The starting design was a nanobody set against PurS, a subunit of phosphoribosylformylglycinamidine synthase from Thermotoga maritima. Its CDR1 and CDR3 loops lay across the target's strands and a neighbouring helix.

Target sequence: MPLFKFAIDVQYRSNVRDPRGETIERVLREEKGLPVKKLRLGKSIHLEVEAENKEKAYEIVKKACEELLVNPVVEEYEVREL

Starting design: QVQLVESGGGMVQPGGSLRLSCAASGFNVRFSKMSWVRRAPGKGPEWVSTITAGEGNTYYADSVKGRFTISRDNAKNTLYLQMNSLKPEDTALYYCARAPLGTDDISLYQHWGQGTQVTVSS

In silico complex, binder last:
Amino acid sequence: MPLFKFAIDVQYRSNVRDPRGETIERVLREEKGLPVKKLRLGKSIHLEVEAENKEKAYEIVKKACEELLVNPVVEEYEVREL
Amino acid sequence: QVQLVESGGGMVQPGGSLRLSCAASGFNVRFSKMSWVRRAPGKGPEWVSTITAGEGNTYYADSVKGRFTISRDNAKNTLYLQMNSLKPEDTALYYCARAPLGTDDISLYQHWGQGTQVTVSS
Repeated sequence: MPLFKFAIDVQYRSNVRDPRGETIERVLREEKGLPVKKLRLGKSIHLEVEAENKEKAYEIVKKACEELLVNPVVEEYEVREL
Repeated sequence: QVQLVESGGGMVQPGGSLRLSCAASGFNVRFSKMSWVRRAPGKGPEWVSTITAGEGNTYYADSVKGRFTISRDNAKNTLYLQMNSLKPEDTALYYCARAPLGTDDISLYQHWGQGTQVTVSS
């Protein structure tokens, strides 16, 4: 079976606070003296999918996102081919 | 490489309708956050509508809510904006774009089309 490689980028929606990002930004500004603003964390998930073709590979990725990788209430995502 | 090509603009009388299309290549529209943004004469860019990756949740600016509908055809890798009940205030150059995750800041948008002109006048 062919292998298809993807990156899945996930971030909090713009209207959702990112407490880890806020804490890191504060430390960088207050403890390290770096003038950084609007720091937000995300995740990039790299995976390979065994599938008959690219269309089926995308369906597997969509299912993985819906079932586990992405919380649709507070997160948004995109998929890139690698 | 990422390319976006808008079409479907034109002149229409107030109350009329137009459907804009955005043909995308180099990425999968179904799995990208996509937006329509417009620029009226003498004004800065104004966000119009967004559709999310996957589920395709849709969001609209208050000025167009109830009149415009964003959608996509995943088989054609194409984004649409159906514009009904058009007003002179809707006159603008309309762009489609890949919107970055996690922000509403239009100044961070990096992948734009060339735009298609919509003119609403009697």

All structures and binding changes described here were computed predictions, not experimental observations. Residues are numbered sequentially along each chain, not by an antibody scheme.

The binder's Phe31 rested among target Tyr58, Lys62, Tyr77 and Val79, and its Leu101 covered target Asp9, Gln11 and Glu76 through Glu78. Salt bridges joined binder Arg30, Lys33 and Arg98 to target Glu59, Glu76 and Glu78, respectively. Each round edited the best binder so far, called the parent sequence.

## Round 1: Arg30 and Gly54

The edits were Arg30 to Leu and Gly54 to Ala. The arginine had paired with target Glu59 beside Lys62, and the glycine had grazed target Tyr77. The variant ranked lower and was dropped. Leu30 found no lasting partner, while Ala54 met target Lys62 and Tyr77, possibly displacing binder Phe31, which lost that tyrosine.

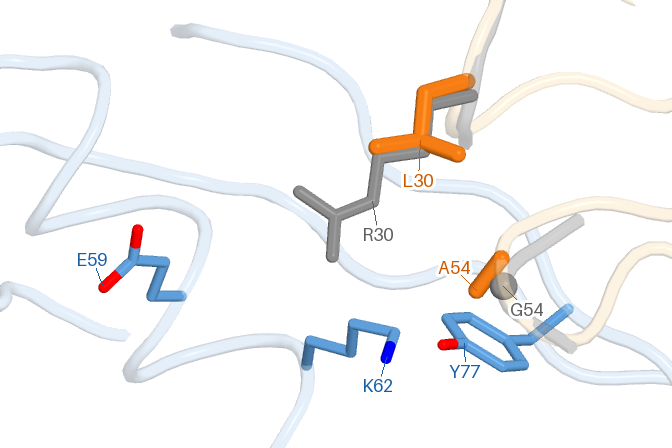
Gly54 to Ala and Arg30 to Leu, with old side chains gray, new ones orange, and target Glu59, Lys62 and Tyr77 blue. In every panel, a dashed line is a polar contact in that particular model; the text follows the consensus of the predictions, so the two can differ.

## Round 2: Asn28, Arg98 and Pro100

Asn28 to Phe, Arg98 to Lys and Pro100 to His altered residues that had, respectively, touched target Tyr58, bridged to Glu78 and brushed Glu76. This combination ranked lower. Each replacement kept its partner, but binder Arg30 came off target Lys62 and binder Phe31 off target Tyr77. No single edit could be blamed.

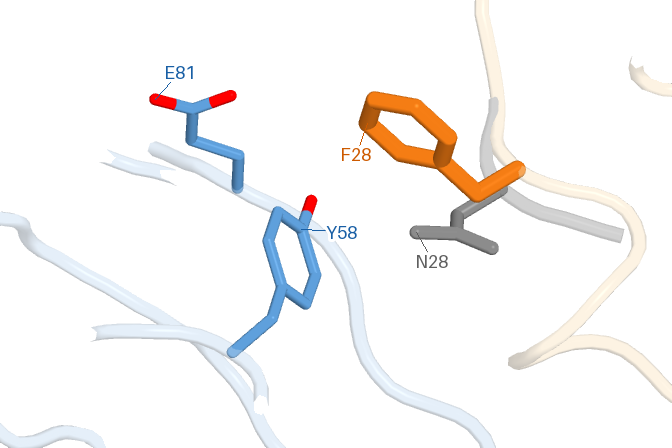
Asn28 to Phe, with target Tyr58 and Glu81.

## Round 3: Phe31, Ala53 and Arg98

Phe31 to Val shrank the side chain between the target's helix and strand, Ala53 to Ile enlarged one skimming target Tyr77 and Glu78, and Arg98 to Asp reversed the charge paired with Glu78. The result ranked far lower and could not be placed reliably on the target. Lost aromatic packing, crowding and repulsion between carboxylates were all plausible causes.

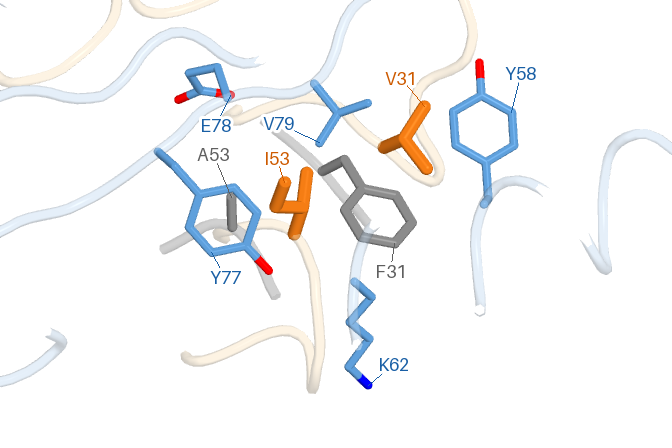
Phe31 to Val and Ala53 to Ile, with target Tyr58, Lys62, Tyr77, Glu78 and Val79.

## Round 4: Thr52, Glu55 and Asn57

CDR2 received Thr52 to Glu, Glu55 to Ser and Asn57 to Leu. The threonine had lacked a stable partner, while the other two had lightly touched target Pro72 and Arg13, respectively. Ranking slightly higher, this became the parent sequence. Glu52 formed a salt bridge with target Arg13, though near the like charge of Glu76, and binder Ala53 settled against target Glu78. Binder Phe31 left target Tyr77, so that contact appeared dispensable. The bridge may have helped, but its effect was not isolated.

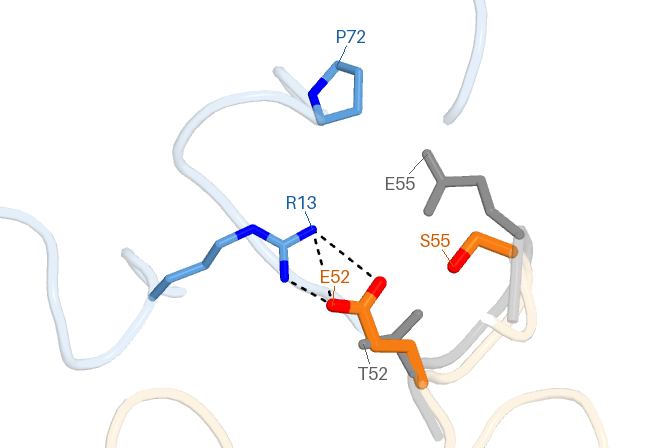
Thr52 to Glu and Glu55 to Ser, with target Arg13 and Pro72.

## Round 5: Asn28 and Gly102

Asn28 to Ile changed the neighbour of target Tyr58, and Gly102 to Gln changed a residue whose backbone bonded to target Glu76. The pair ranked far lower. Both contacts survived and Gln102 reached target Arg40, but binder Arg30 lost its bridge to target Glu59, and binder Lys33 fitted less closely against target Glu76. A side chain at position 102 may have shifted the binder's seating.

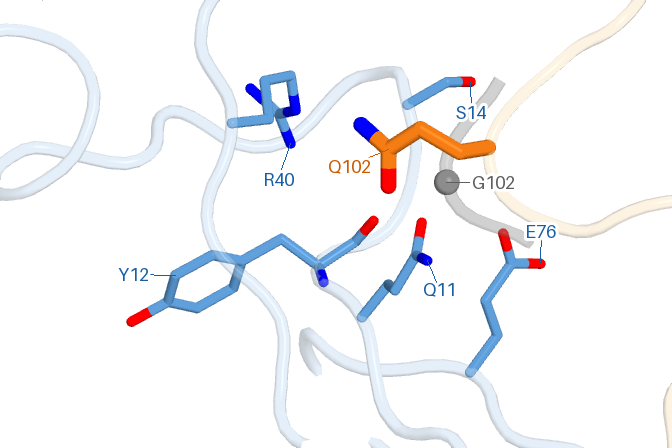
Gly102 to Gln, with target Gln11, Tyr12, Ser14, Arg40 and Glu76.

## Round 6: Leu101 and Gly102

Leu101 to His and Gly102 to Trp replaced the leucine spanning the target's strands and the glycine bonded to target Glu76. The design ranked far lower, with no dependable binding arrangement. A polar ring followed by a bulky indole probably fitted poorly where the loop had lain so close.

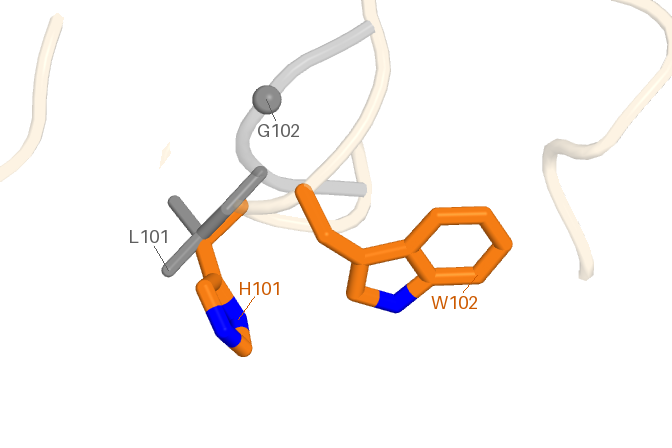
Leu101 to His and Gly102 to Trp, with the old binder laid onto the new pose and no target residue near enough to draw.

## Round 7: Asn28 and Leu101

Asn28 to Phe, beside target Tyr58, accompanied Leu101 to Arg, over target Asp9, Glu76 and Glu78. This too ranked far lower, and its position on the target was uncertain. Although arginine complemented those acids in charge, the surface may have needed leucine's compact, nonpolar shape.

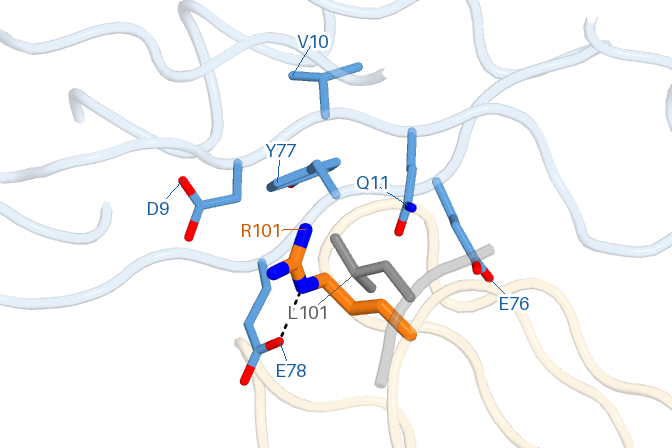
Leu101 to Arg, with target Asp9 through Gln11 and Glu76 through Glu78.

## Round 8: Phe31, Ser32 and Leu101

The edits were Phe31 to Tyr, Ser32 to Arg and Leu101 to Tyr. The phenylalanine had nestled against target Tyr58, Lys62 and Val79, the serine had grazed Glu78, and the leucine had covered the strands. The variant ranked far lower. No trustworthy complex emerged, perhaps because both hydrophobic anchors had gained bulk and a hydroxyl group that would be costly to bury.

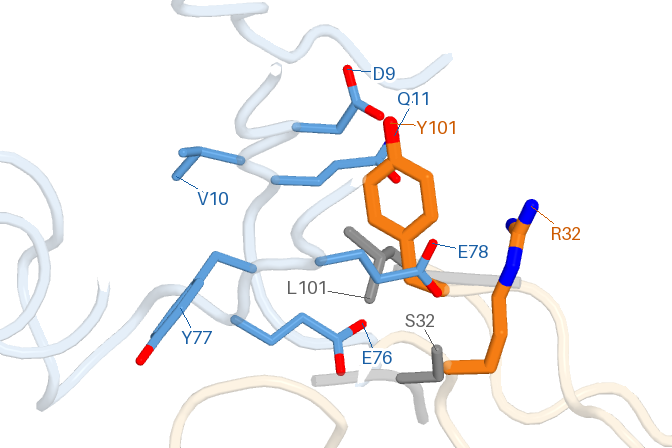
Leu101 to Tyr and Ser32 to Arg, with target Asp9 through Gln11 and Glu76 through Glu78.

## Round 9: Ser32

A lone edit, Ser32 to Lys, lengthened a side chain that had scarcely reached target Glu78. It ranked lower, even though the lysine made a salt bridge to Glu78 and a hydrogen bond to the backbone of target Val79. Meanwhile, binder Arg30 moved from target Glu59 and Lys62 to target Glu55 and Tyr58. That rearrangement, or the cost of stripping water from lysine, may have outweighed the new bonds.

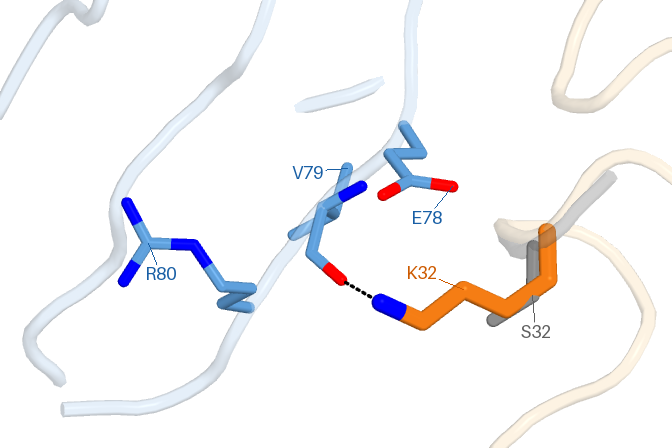
Ser32 to Lys, with target Glu78, Val79 and Arg80.

## Round 10: Asn28 and Glu52

Asn28 to Leu altered the contact with target Tyr58, and Glu52 to Ser removed the partner of target Arg13. The ranking was about unchanged, and the parent sequence stayed. Leu28 touched target Tyr58 and Glu81, while Ser52 held nothing. Relief from repulsion by target Glu76, or the added packing, may have offset the lost bridge.

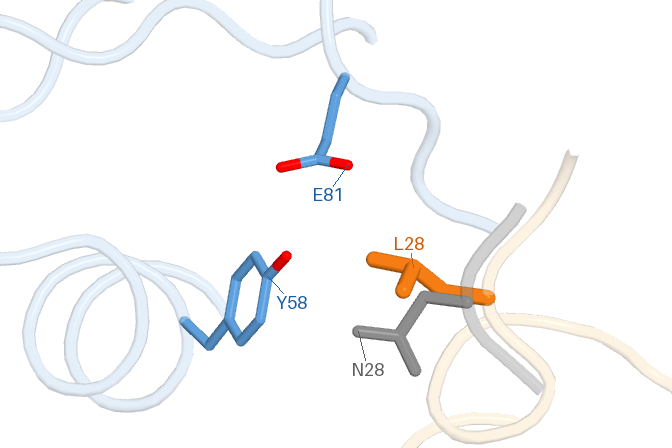
Asn28 to Leu, with target Tyr58 and Glu81.

## Round 11: Asn28 and Asp104

Asn28 to Trp, next to target Tyr58, came with Asp104 to His, at a residue hydrogen-bonded to target Ser14. Together they ranked far lower. Trp28 lay against target Lys54 and Tyr58, hydrogen-bonding to the latter, and His104 kept the bond to Ser14. Binder Arg30 shifted as in round 9, but the contacts did not explain so large a fall.

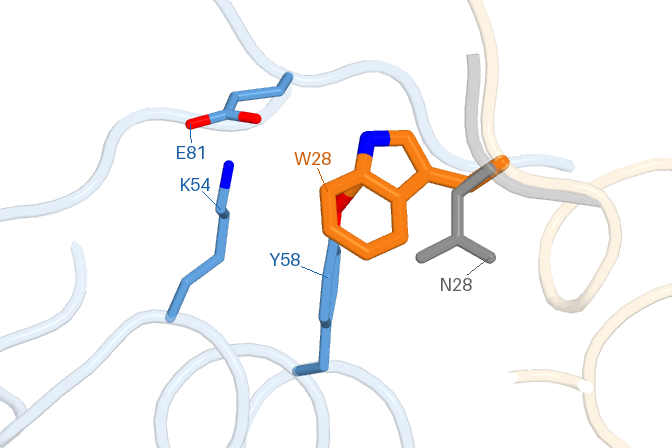
Asn28 to Trp, with target Lys54, Tyr58 and Glu81.

## Round 12: Arg30 and Glu52

Arg30 to Tyr and Glu52 to Thr removed the charges paired with target Glu59 and Arg13. The variant ranked about level and was not kept. Tyr30 leaned on target Lys62, and Thr52 had no lasting contact. Each lost bridge had sat near a like charge, which may have limited its worth.

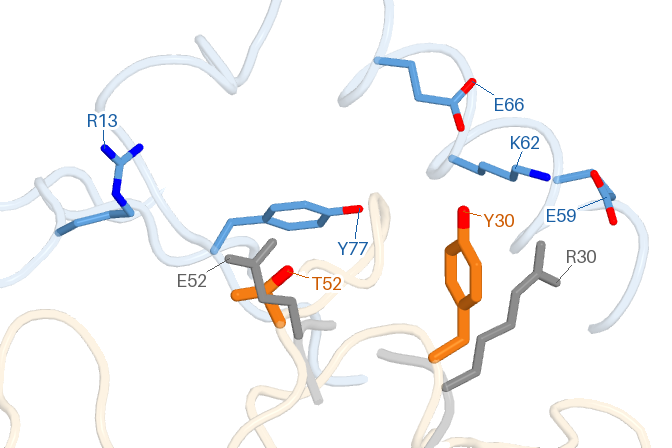
Arg30 to Tyr and Glu52 to Thr, with target Arg13, Glu59, Lys62, Glu66 and Tyr77.

## Round 13: Arg30 and Ala99

Arg30 to Glu reversed the charge lying between target Glu59 and Lys62, while Ala99 to Pro changed a residue without a target partner. The design ranked slightly higher and was carried forward. Glu30 bridged to target Lys62, turning a repulsion into an attraction. Pro99 made no steady contact but might have contributed by stiffening CDR3.

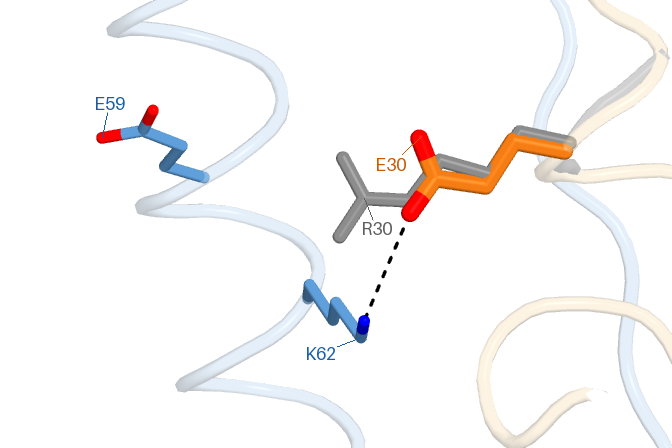
Arg30 to Glu, with target Glu59 and Lys62.

## Round 14: Gln110

Gln110 to Thr changed a CDR3 residue with no regular target contact. It ranked about the same, leaving the parent sequence in place. Thr110 also stayed clear, and hydrogen bonds gained elsewhere, from binder Tyr59 and Gly102 to target Arg13 and Arg40, brought no evident benefit.

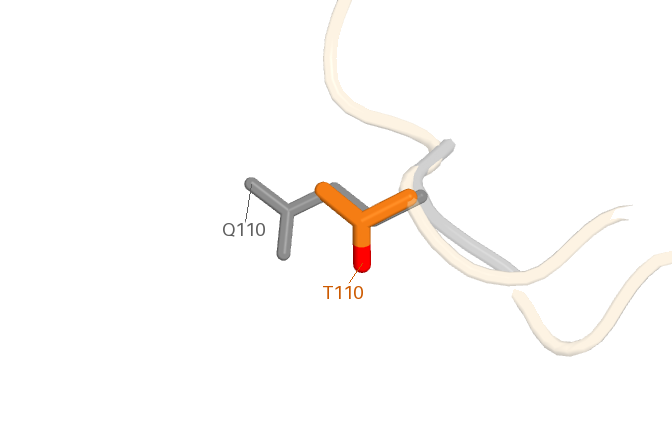
Gln110 to Thr, with no target residue close enough to draw.

## Round 15: Pro100 and Gln110

Pro100 to Ile was combined with Gln110 to Thr, and neither old residue had held the target. This version ranked higher and became the parent sequence. The new side chains also stayed off the target, but binder Ala53 and Asp104 regained target Glu78 and Ser14. Since Thr110 alone had been neutral, Ile100 probably made the difference, perhaps by freeing the backbone beside binder Leu101.

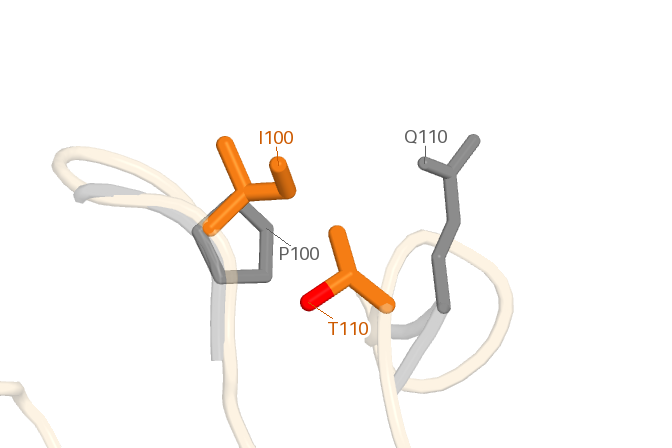
Pro100 to Ile and Gln110 to Thr, with no target residue within drawing range.

## Round 16: Thr58

Thr58 to Ile changed a CDR2 residue that had no persistent target contact. The edit ranked slightly higher and was kept. Ile58 had no partner either, but binder Ser55 now hydrogen-bonded to target Glu66 and binder Leu57 rested on target Arg13, while binder Ala53 and Arg98 released target Glu78. The gain was probably indirect, through a repositioned CDR2.

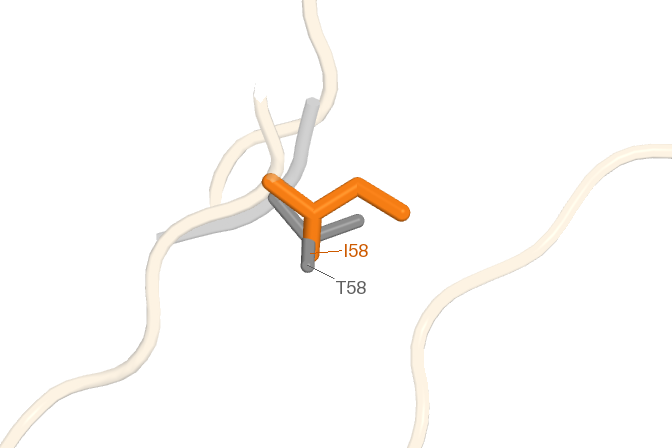
Thr58 to Ile, with no target residue near enough to show.

## The resulting design

The best design came from round 16 and ranked far higher than the start. It carried Glu30, Glu52, Ser55, Leu57, Ile58, Pro99, Ile100 and Thr110, accumulated in rounds 4, 13, 15 and 16.

Final design: QVQLVESGGGMVQPGGSLRLSCAASGFNVEFSKMSWVRRAPGKGPEWVSTIEAGSGLIYYADSVKGRFTISRDNAKNTLYLQMNSLKPEDTALYYCARPILGTDDISLYTHWGQGTQVTVSS

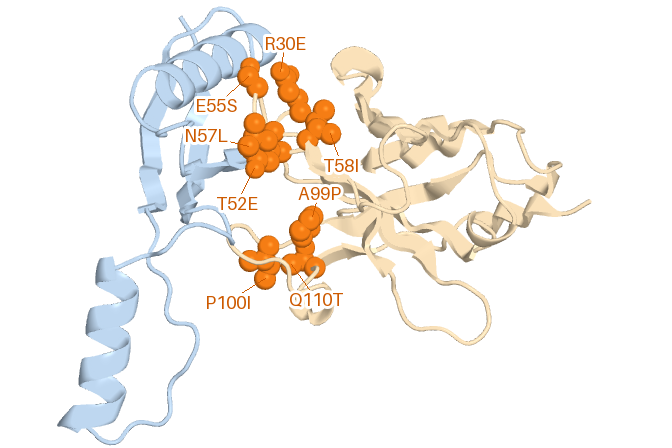
The whole final complex, with the target pale blue, the binder pale orange and side chains that differ from the start as orange spheres.

The predictions favored keeping two hydrophobic anchors on the binder: Phe31, against target Tyr58, Lys62 and Val79 with a backbone hydrogen bond to the valine, and Leu101, across the strands. Binder Lys33 and Gly102 held target Glu76 by a salt bridge and a backbone bond. Every variant that changed position 31, 101 or 102 ranked far lower, although each carried other edits too.

Around this core, the favored binder offered an acid at position 30 to target Lys62, a small hydrogen-bonding residue at 55 to target Glu66, and Glu52, Leu57 and Tyr59 to target Arg13, though Glu52 appeared replaceable. Isoleucines at binder positions 58 and 100 seemed to help through loop shape. The predictions gave no support for enlarging binder Asn28 or placing a long basic side chain at position 32, even where doing so added contacts.